Mutating an antibody fragment against the chemoreceptor deamidase CheD

The surface that the antibody covered was a helix bearing both glutamates and hydrophobic side chains, together with the loop and strand that follow it. It belonged to the probable chemoreceptor glutamine deamidase CheD, and the binder was an Fv made of a heavy and a light variable domain.

Target: MTADTLALAPIQGFEHINRYWDRQRGIQAAKLLPGDYYVTDRAELITTVLGSCVAACVYCPGTGAGGMNHFMLPHTDHARFVSPEERCLSRASRYGNFAMEFLINGVLRYGGCRRDLQVKLFGGASVVANLGGVGVSNVEFVLAYVEREGMALVSYDLGGVFPRKIVFDPRTGSVKLKNLEQLTNDTIVRRESSYQQIVNGMAPEGSVELFTG

Starting design: VH: EVQLQESGPSLVKPSQTLSLTCSVTGDSSSSNPWSWIRKFPGNKLEYMGYIFSSGKAYYHPSLKSRISITRDTSKNQYYLQLNSVTTEDTATYYCASFLLDVWGAGTTVTVSS VL: DIVLTQSPATLSVTPGDSVSLSCRASQSVSRGLHWYQQKSHESPRLLIKYATTLESGIPSRFSGSGSGTDFTLSINSVETEDFGMYFCQQSRKKPKTFGGGTKLEIK

Predicted starting complex, target first:
């Protein structure tokens, strides 16, 4: 917290999210790391930096609440094909569904209806330093998810070769995006690699049951 | 910013394979997936299918037995192949973005002896 | 497949008139209904997305309303450049489908 602003108290359940004062925009911001999500109806921004990970920005116009996640799919345990039309769920698809469901349910706790939500999708770059297919898999998942769920996909900026910084205003649904066209930052690659290891390691517990509608 | 251009033959004989190319140009971001749509004489539009940049493709069920959508990443081109065409496949063919907010110019294909 | 029925098939008007074009879906598409304009020798042009949202660069005389199964595209004070075909399209369920179109023509 800075001396330049009145601090908003942490939202219950999101105490671990790094919040700071954005001097250029004159407003508090929440910064998401890989694996985070954050939901708010308050005067604050949500920001993240995306390499191969994806972010969904979900906005409910009727309530003025919105949220953002930041995730990647874990590696699939075996090389079998699962068609989106078949609705069979791999380990990776289950994890991705949870990442989206937690975000969506978080926004809906402020009221509104799922059918009124607006979605914007970002990320999934092919960052040369590591997994060439991970960004592509993340992009395919998140597009398939919003299509299958009949969600209103308002816009997207997916794929490519550059990391992205995005700034989301949950009160309006506005997203500002900057490509980081200088070389990929070692920090971005390291952060995503650490997250990937955690996500891949968590799946062996096998205790998650998914129910698709 | 993103631009789409269809190319291919304007005339194909019945029972042959129709092959079209969609060339994608623009800035570093990409729209994914890319779609193929056709418009028949009489102004009926049909969504044919789409393809991810990974090469994974999805097809309208009525066309699934004869359609193939593929890609060449080195050229940033996407291909439509429709086998065993008949005069009923005469249409203007378009490629478009996933949200159908960016369309190519279209290419008219006539299937005739 | 979700069938979209557009009416009327043809609408003849004088420039300056205000008009409404109808699109009815065979089952609910919620707000997943979009409107396109296609003039002769041109590609389809997105006008309205998700029933009511005006696409960037589209004149404000165009508006959309409805949800579920009944949708309307309205043109307030038709201009000469507005004549052409209008299509609705749904994205709620696979496969994406289009309506049969309404031809807007000069009286």
């Amino acid at each position: 917290m800075t001396a330049d602003t009145l601090a908003l108290a942490p939202i219950q359940g999101f105490e671990h999210i790094n919040r700071y004062w954005d001097r250029q925009r004159g407003i508090q911001a929440a910064k998401l790391l890989p694996g985070d999500y954050y939901v708010t109806d308050r005067a604050e921004l949500i920001t993240t930096v995306l390499g191969s990970c994806v972010a969904a920005c979900v906005y409910c116009p009727g309530t003025g609440a919105g949220g953002m996640n930041h995730f990647m799919l874990p590696h699939t345990d075996h090389a079998r094909f699962v068609s989106p039309e078949e609705r069979c769920l791999s380990r990776a698809s289950r994890y991705g569904n949870f990442a989206m469901e937690f975000l969506i349910n978080g926004v809906l706790r402020y009221g509104g209806c799922r059918r009124d939500l607006q979605v914007k999708l970002f990320g999934g770059a092919s960052v040369v330093a590591n997994l060439g297919g991970v960004g592509v898999s993340n992009v395919e998942f998140v597009l398939a998810y919003v299509e299958r769920e009949g969600m209103a996909l308002v816009s997207y900026d997916l794929g490519g070769v550059f990391p992205r910084k995005i700034v989301f205003d949950p009160r309006t649904g506005s997203v500002k995006l900057k490509n980081l066209e200088q070389l990929t930052n070692d920090t971005i690659v390291r952060r995503e690699s650490s997250y990937q290891q955690i996500v891949n390691g968590m799946a062996p517990e096998g205790s998650v049951e998914l129910f698709t509608g | 910013e993103v631009q789409l251009q269809e190319s291919g033959p304007s005339l194909v004989k019945p029972s042959q394979t129709l092959s079209l190319t969609c060339s994608v140009t623009g800035d570093s971001s990409s729209s994914n997936p890319w779609s193929w749509i056709r418009k028949f004489p009489g102004n009926k539009l049909e969504y044919m299918g789409y393809i991810f940049s990974s090469g994974k493709a999805y097809y309208h069920p009525s066309l699934k037995s004869r359609i193939s959508i593929t890609r060449d990443t080195s050229k940033n081109q996407y291909y439509l192949q429709l086998n065993s065409v008949t005069t009923e496949d005469t249409a203007t063919y378009y490629c478009a973005s996933f949200l159908l907010d960016v369309w190519g110019a279209g290419t008219t294909v006539t299937v005739s002896s | 497949d979700i069938v979209l029925t557009q009416s009327p098939a043809t609408l003849s008007v004088t420039p300056g008139d205000s008009v409404s074009l109808s699109c009815r879906a065979s089952q609910s598409v919620s707000r997943g209904l979009h409107w396109y304009q296609q003039k002769s020798h041109e590609s389809p042009r997105l006008l309205i997305k998700y029933a009511t949202t005006l696409e960037s660069g589209i004149p404000s005389r165009f508006s959309g309303s409805g949800s579920g199964t009944d949708f309307t595209l309205s043109i307030n004070s038709v201009e000469t450049e507005d004549f052409g075909m209008y299509f609705c399209q749904q994205s709620r369920k696979k496969p994406k489908t289009f309506g049969g179109g309404t031809k807007l023509e000069i009286k």

Residues are numbered sequentially along each chain, not by an antibody scheme. Those marked heavy or light are the binder's, and the rest are CheD's. All structures and outcomes here were predicted by a model, and real binding may differ.

At the start, heavy Tyr50, Phe52 and Phe98 lay against the helix around Glu140, Leu143 and Glu147, while light Tyr50 covered the loop from Ala152 to Val154. Each trial was compared with the best design so far, called the template.

The first trial, heavy Leu99 to Asn in CDR-H3, left computed binding about the same. Leucine had rested on Leu153 and Tyr156. Asparagine stayed against Tyr156 and hydrogen bonded to the Leu153 backbone, apparently an even trade. The starting design remained the template.

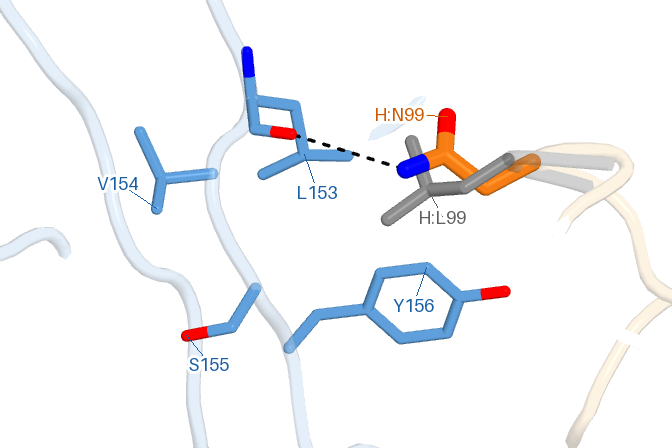
Heavy Leu99 to Asn beside Leu153 and Tyr156, with the old side chain gray, the new one orange and target residues blue. Throughout, dashed lines are the polar contacts of just the one model drawn; the text counts only contacts that most of the models share.

With heavy Ser30 to Val, light Tyr50 to Ile and light Lys96 to Asn together, computed binding went down sharply. The model could no longer place the antibody reliably. The serine and lysine had only grazed CheD, whereas the tyrosine had covered Ala152 to Val154 and hydrogen bonded to the Leu153 backbone. Its loss was the likeliest cause, though this was not isolated, and all three were discarded.

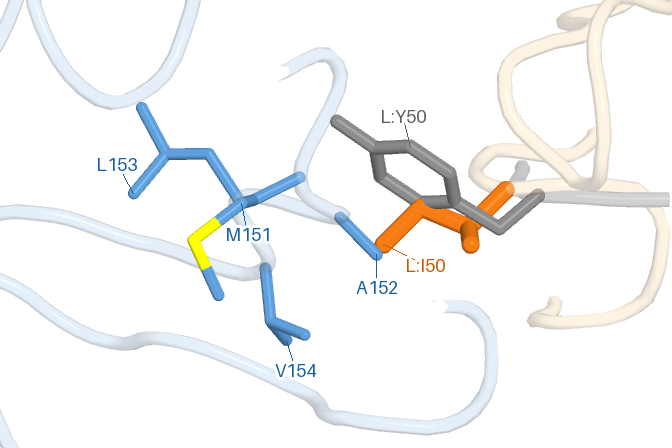
Light Tyr50 to Ile beside Ala152, Leu153 and Val154.

Light Lys94 to Met, in CDR-L3, also sent computed binding far down. Lysine had lain against Glu147, and with methionine no dependable arrangement emerged. Removing a positive charge beside that acid may have been the cost in this setting. The template kept its lysine.

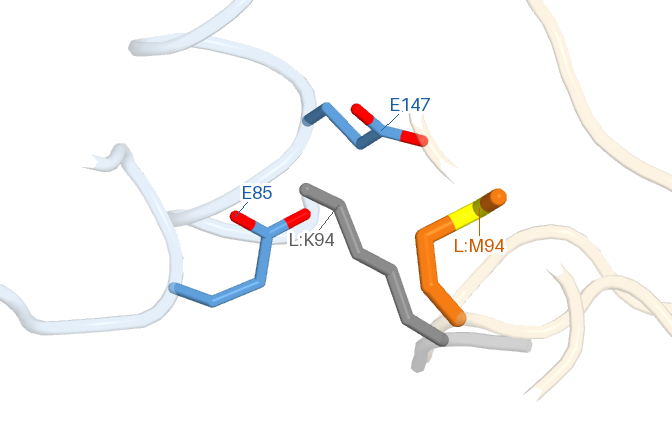
Light Lys94 to Met near Glu85 and Glu147, with the variant laid onto the earlier design's pose.

When heavy Leu99 to Phe was tried, computed binding went down. The ring reached Leu143 and Leu153 but gave up Tyr156, and the antibody shifted. Light Lys96 gained a salt bridge to Glu147 while light Lys94 lost touch with it. The ring was probably too bulky for the original fit, and it was not kept.

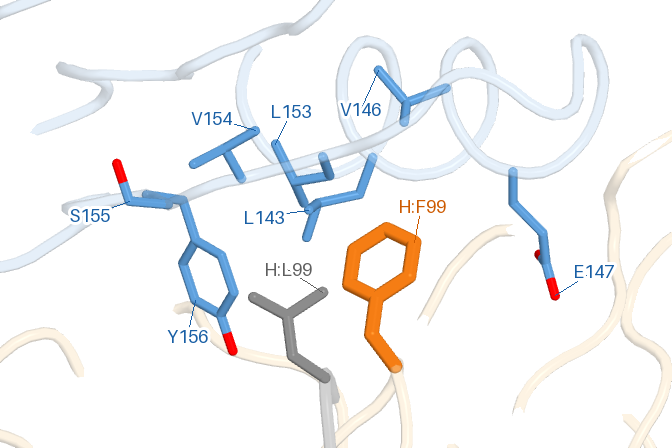
Heavy Leu99 to Phe among Leu143, Leu153 and Tyr156.

Heavy Tyr50 to Arg, in CDR-H2, made computed binding go up. Tyrosine had leaned on Glu147 and hydrogen bonded to it, and arginine formed a salt bridge instead. A full positive charge seemed to suit this carboxylate better than a neutral hydroxyl. This design became the template.

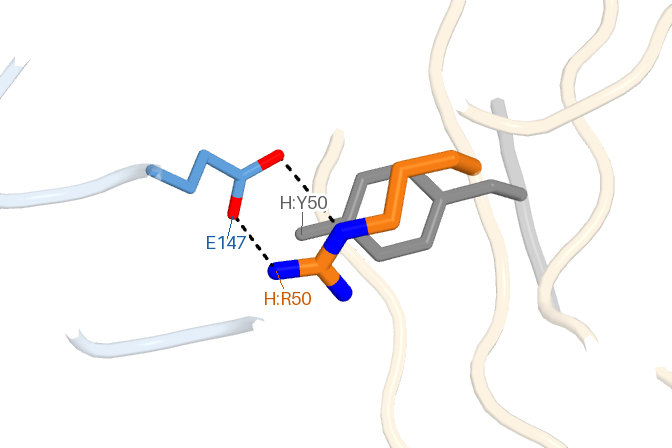
Heavy Tyr50 to Arg beside Glu147.

After light Arg92 to Leu, in CDR-L3, computed binding held level. Arginine had sat against Gly150 and hydrogen bonded to its backbone, while leucine hardly reached it. New contacts elsewhere, including one from light Lys49 to the Val154 backbone, may have compensated. The template was unchanged.

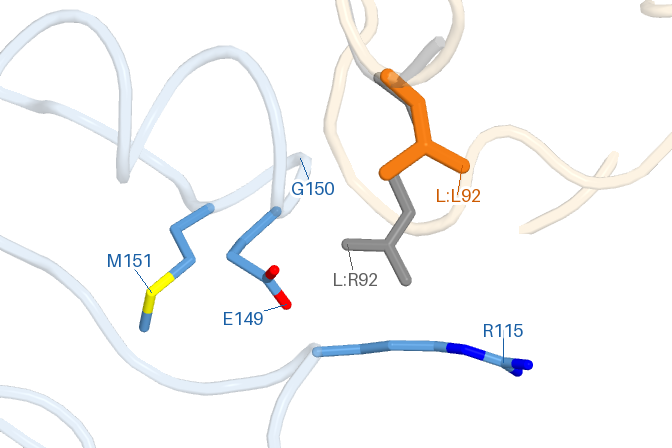
Light Arg92 to Leu near Glu149 and Gly150.

The next trial combined heavy Ser30 to Arg, heavy Leu99 to Asn and light Lys94 to Met, and computed binding went up. In CDR-H1, where serine had made no lasting contact, arginine formed a salt bridge with Asp157, although it also came near the like charge of Arg164. Heavy Asn99 again bonded to the Leu153 backbone. Light Met94 lay against Glu147 without the lysine's salt bridge.

That methionine had been very damaging alone. Perhaps heavy Arg50 now supplied the charge that Glu147 needed, making the lysine dispensable. No single mutation could be credited, and all three entered the template.

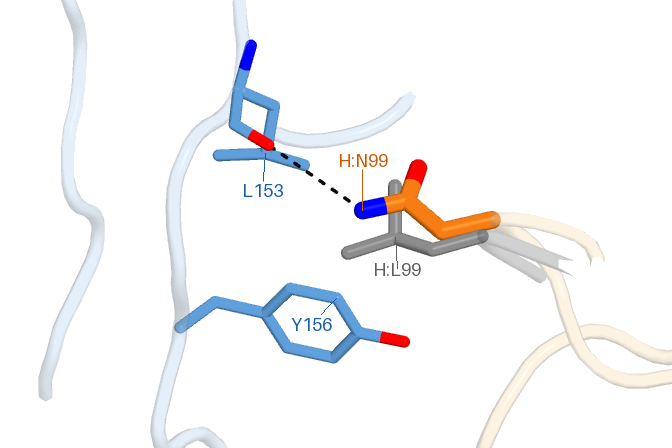
Heavy Leu99 to Asn beside Leu153 and Tyr156.

Computed binding went down steeply with heavy Ser29 to Thr, heavy Ser54 to Ala and light Arg92 to Lys. Threonine, like the serine before it, only brushed the target near Gly160. Alanine lost the hydroxyl that had bonded to Glu140, though it still touched that residue and bonded through its backbone. Lysine lay on Gly150 without arginine's hydrogen bonds to the Glu149 and Gly150 backbone. These modest changes did not readily explain so large a fall, and none was kept.

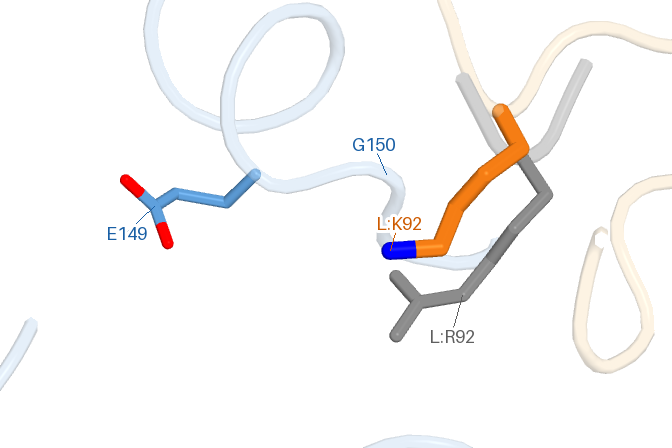
Light Arg92 to Lys beside Glu149 and Gly150.

Light Arg92 to Asp made no real difference to computed binding. The backbone hydrogen bonds were lost again, and aspartate scarcely met Gly150. Since both leucine and a reversed charge were tolerated, this position appeared to contribute little. Arginine stayed in the template.

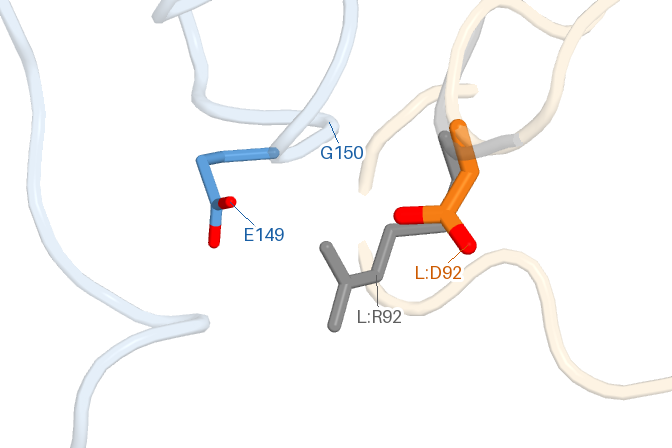
Light Arg92 to Asp beside Glu149 and Gly150.

On changing heavy Phe52 to Thr, in CDR-H2, computed binding went a long way down. The ring had spread over Glu140, Leu143 and Ala144 on the helix. Threonine was presumably too small to cover that patch, and the model found no convincing complex. Phenylalanine was retained.

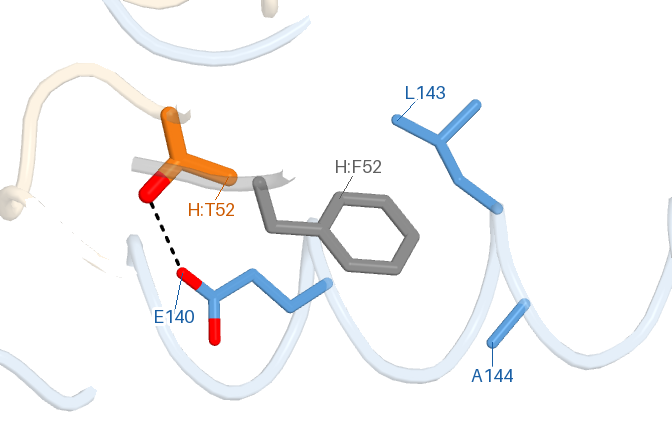
Heavy Phe52 to Thr against Glu140, Leu143 and Ala144.

Heavy Phe98 to Asn, in CDR-H3, likewise drove computed binding far down. This ring had joined Leu143 and Glu147 on the helix to Leu153 in the loop. A short polar amide probably could not bury those leucines, and the antibody's placement became uncertain. The mutation was dropped.

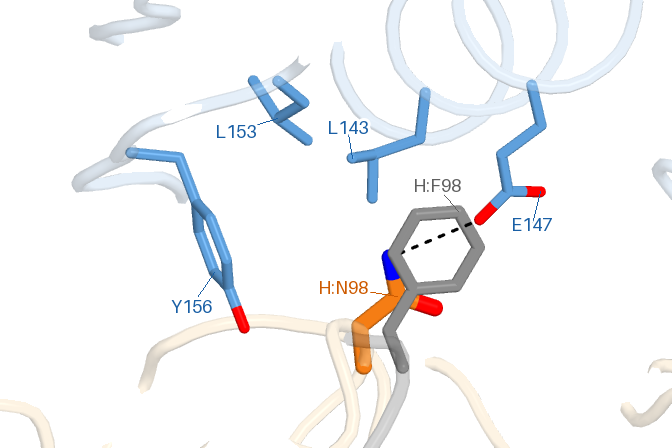
Heavy Phe98 to Asn among Leu143, Glu147, Leu153 and Tyr156.

With heavy Ser31 to Gly, in CDR-H1, computed binding went up. Serine had made no steady contact, and glycine only skimmed Val136 and Val139. The gains were next door, where heavy Arg30 made a backbone-to-backbone hydrogen bond with Gly160 and heavy Asn32 bonded to the Leu158 backbone. Glycine's small size and flexibility may have let the loop settle closer. Although heavy Lys56 stopped resting on Glu140, this became the template.

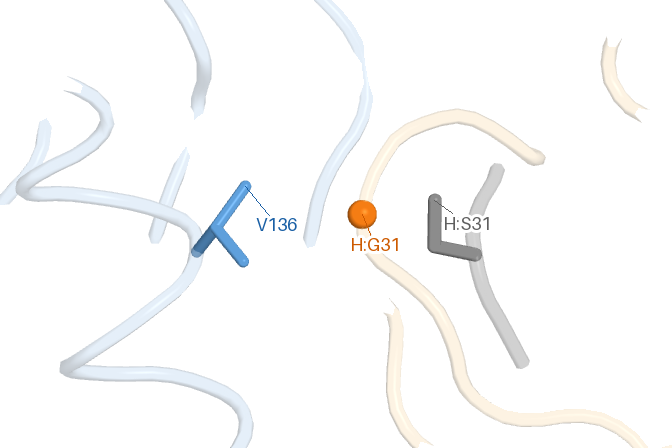
Heavy Ser31 to Gly near Val136.

For the framework mutation light Lys49 to Trp, computed binding went down. Lysine had hydrogen bonded to the Val154 backbone, whereas tryptophan merely pressed against that residue. The new CDR-H1 hydrogen bonds also vanished, as did the contact of heavy Asn99 with Tyr156, suggesting that the large ring disturbed the wider fit. Lysine was kept.

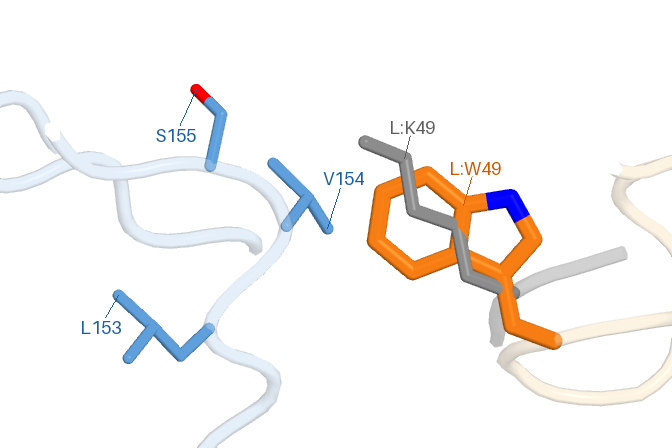
Light Lys49 to Trp beside Leu153, Val154 and Ser155.

Combining heavy Gly31 to Ser, heavy Phe52 to Asn and heavy Phe98 to Trp took computed binding down by a wide margin. No trustworthy complex was predicted. The trial undid the helpful glycine and replaced both rings on Leu143, one with a smaller polar group and one with a larger ring. It could not show whether tryptophan alone would fit, and the template stood.

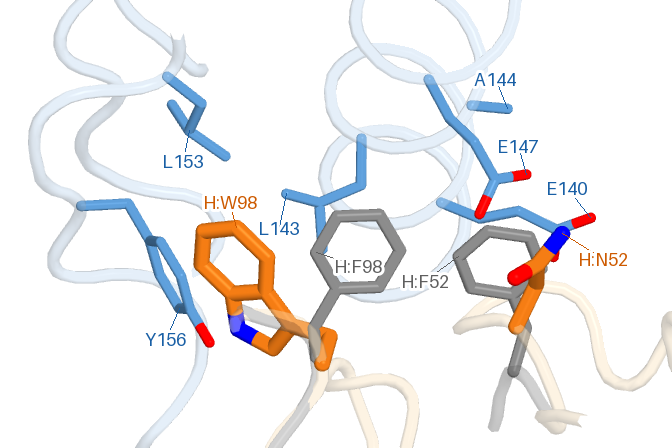
Heavy Phe98 to Trp and Phe52 to Asn near Leu143, Glu147 and Leu153, with the variant laid onto the earlier design's pose.

Heavy Phe52 to Asp brought computed binding down heavily, again with no reliable placement. As with threonine, the cover over Leu143 and Ala144 was presumably lost, and a negative charge beside Glu140 may have added repulsion. It was set aside.

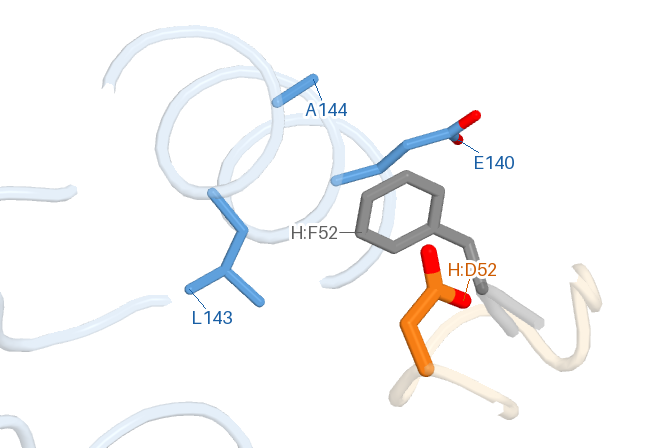
Heavy Phe52 to Asp against Glu140, Leu143 and Ala144.

With heavy Gly31 to Glu, computed binding went down. Glutamate touched much more than glycine had, lying on Val136 and Gly159 and hydrogen bonding to Ser126 and the Gly160 backbone. Yet the bonds from heavy Arg30 and Asn32 to the target backbone disappeared. They had been absent with serine too, so a side chain here seemed to obstruct its neighbors. Glycine stayed.

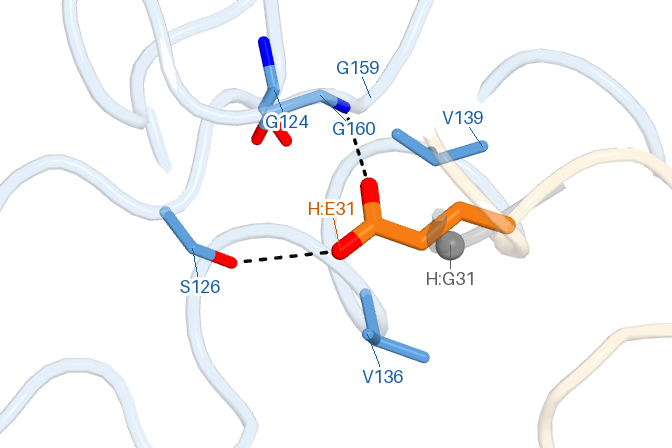
Heavy Gly31 to Glu among Ser126, Val136, Gly159 and Gly160.

The best design overall carried heavy Ser30 to Arg, Ser31 to Gly, Tyr50 to Arg and Leu99 to Asn, plus light Lys94 to Met. Its computed binding was far above that of the start, and its interface was predicted with confidence.

Final design: VH: EVQLQESGPSLVKPSQTLSLTCSVTGDSSRGNPWSWIRKFPGNKLEYMGRIFSSGKAYYHPSLKSRISITRDTSKNQYYLQLNSVTTEDTATYYCASFNLDVWGAGTTVTVSS VL: DIVLTQSPATLSVTPGDSVSLSCRASQSVSRGLHWYQQKSHESPRLLIKYATTLESGIPSRFSGSGSGTDFTLSINSVETEDFGMYFCQQSRKMPKTFGGGTKLEIK

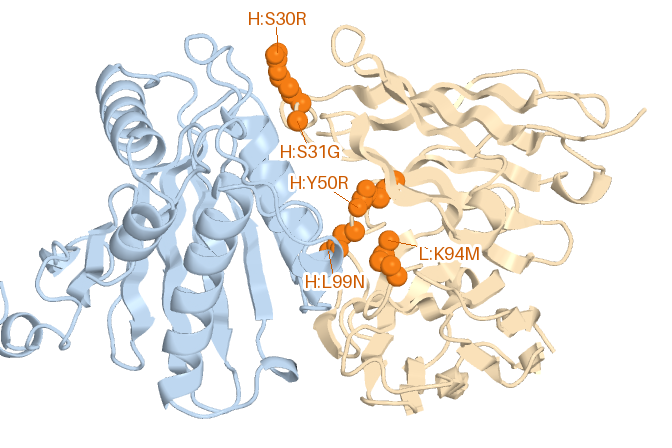
The whole final complex, with CheD pale blue, the antibody pale orange and the side chains that differ from the start as orange spheres.

Taken together, the predictions favored phenylalanines at heavy 52 and 98 over the hydrophobic patch around Leu143, and a positive partner for Glu147, best supplied by arginine at heavy 50. They favored hydrogen bonds to CheD's exposed backbone, from light Lys49 at Val154 and from CDR-H1 at Leu158 and Gly160, with glycine at heavy 31 apparently making room. Light Tyr50 and heavy Ser54 looked worth keeping, though neither was changed alone. Heavy 99 accepted leucine or asparagine, and light 92 was permissive. The predictions argued against small polar or acidic replacements for the central rings, bulky rings at heavy 99 or light 49, and removing the charge at light 94 without another positive partner for Glu147.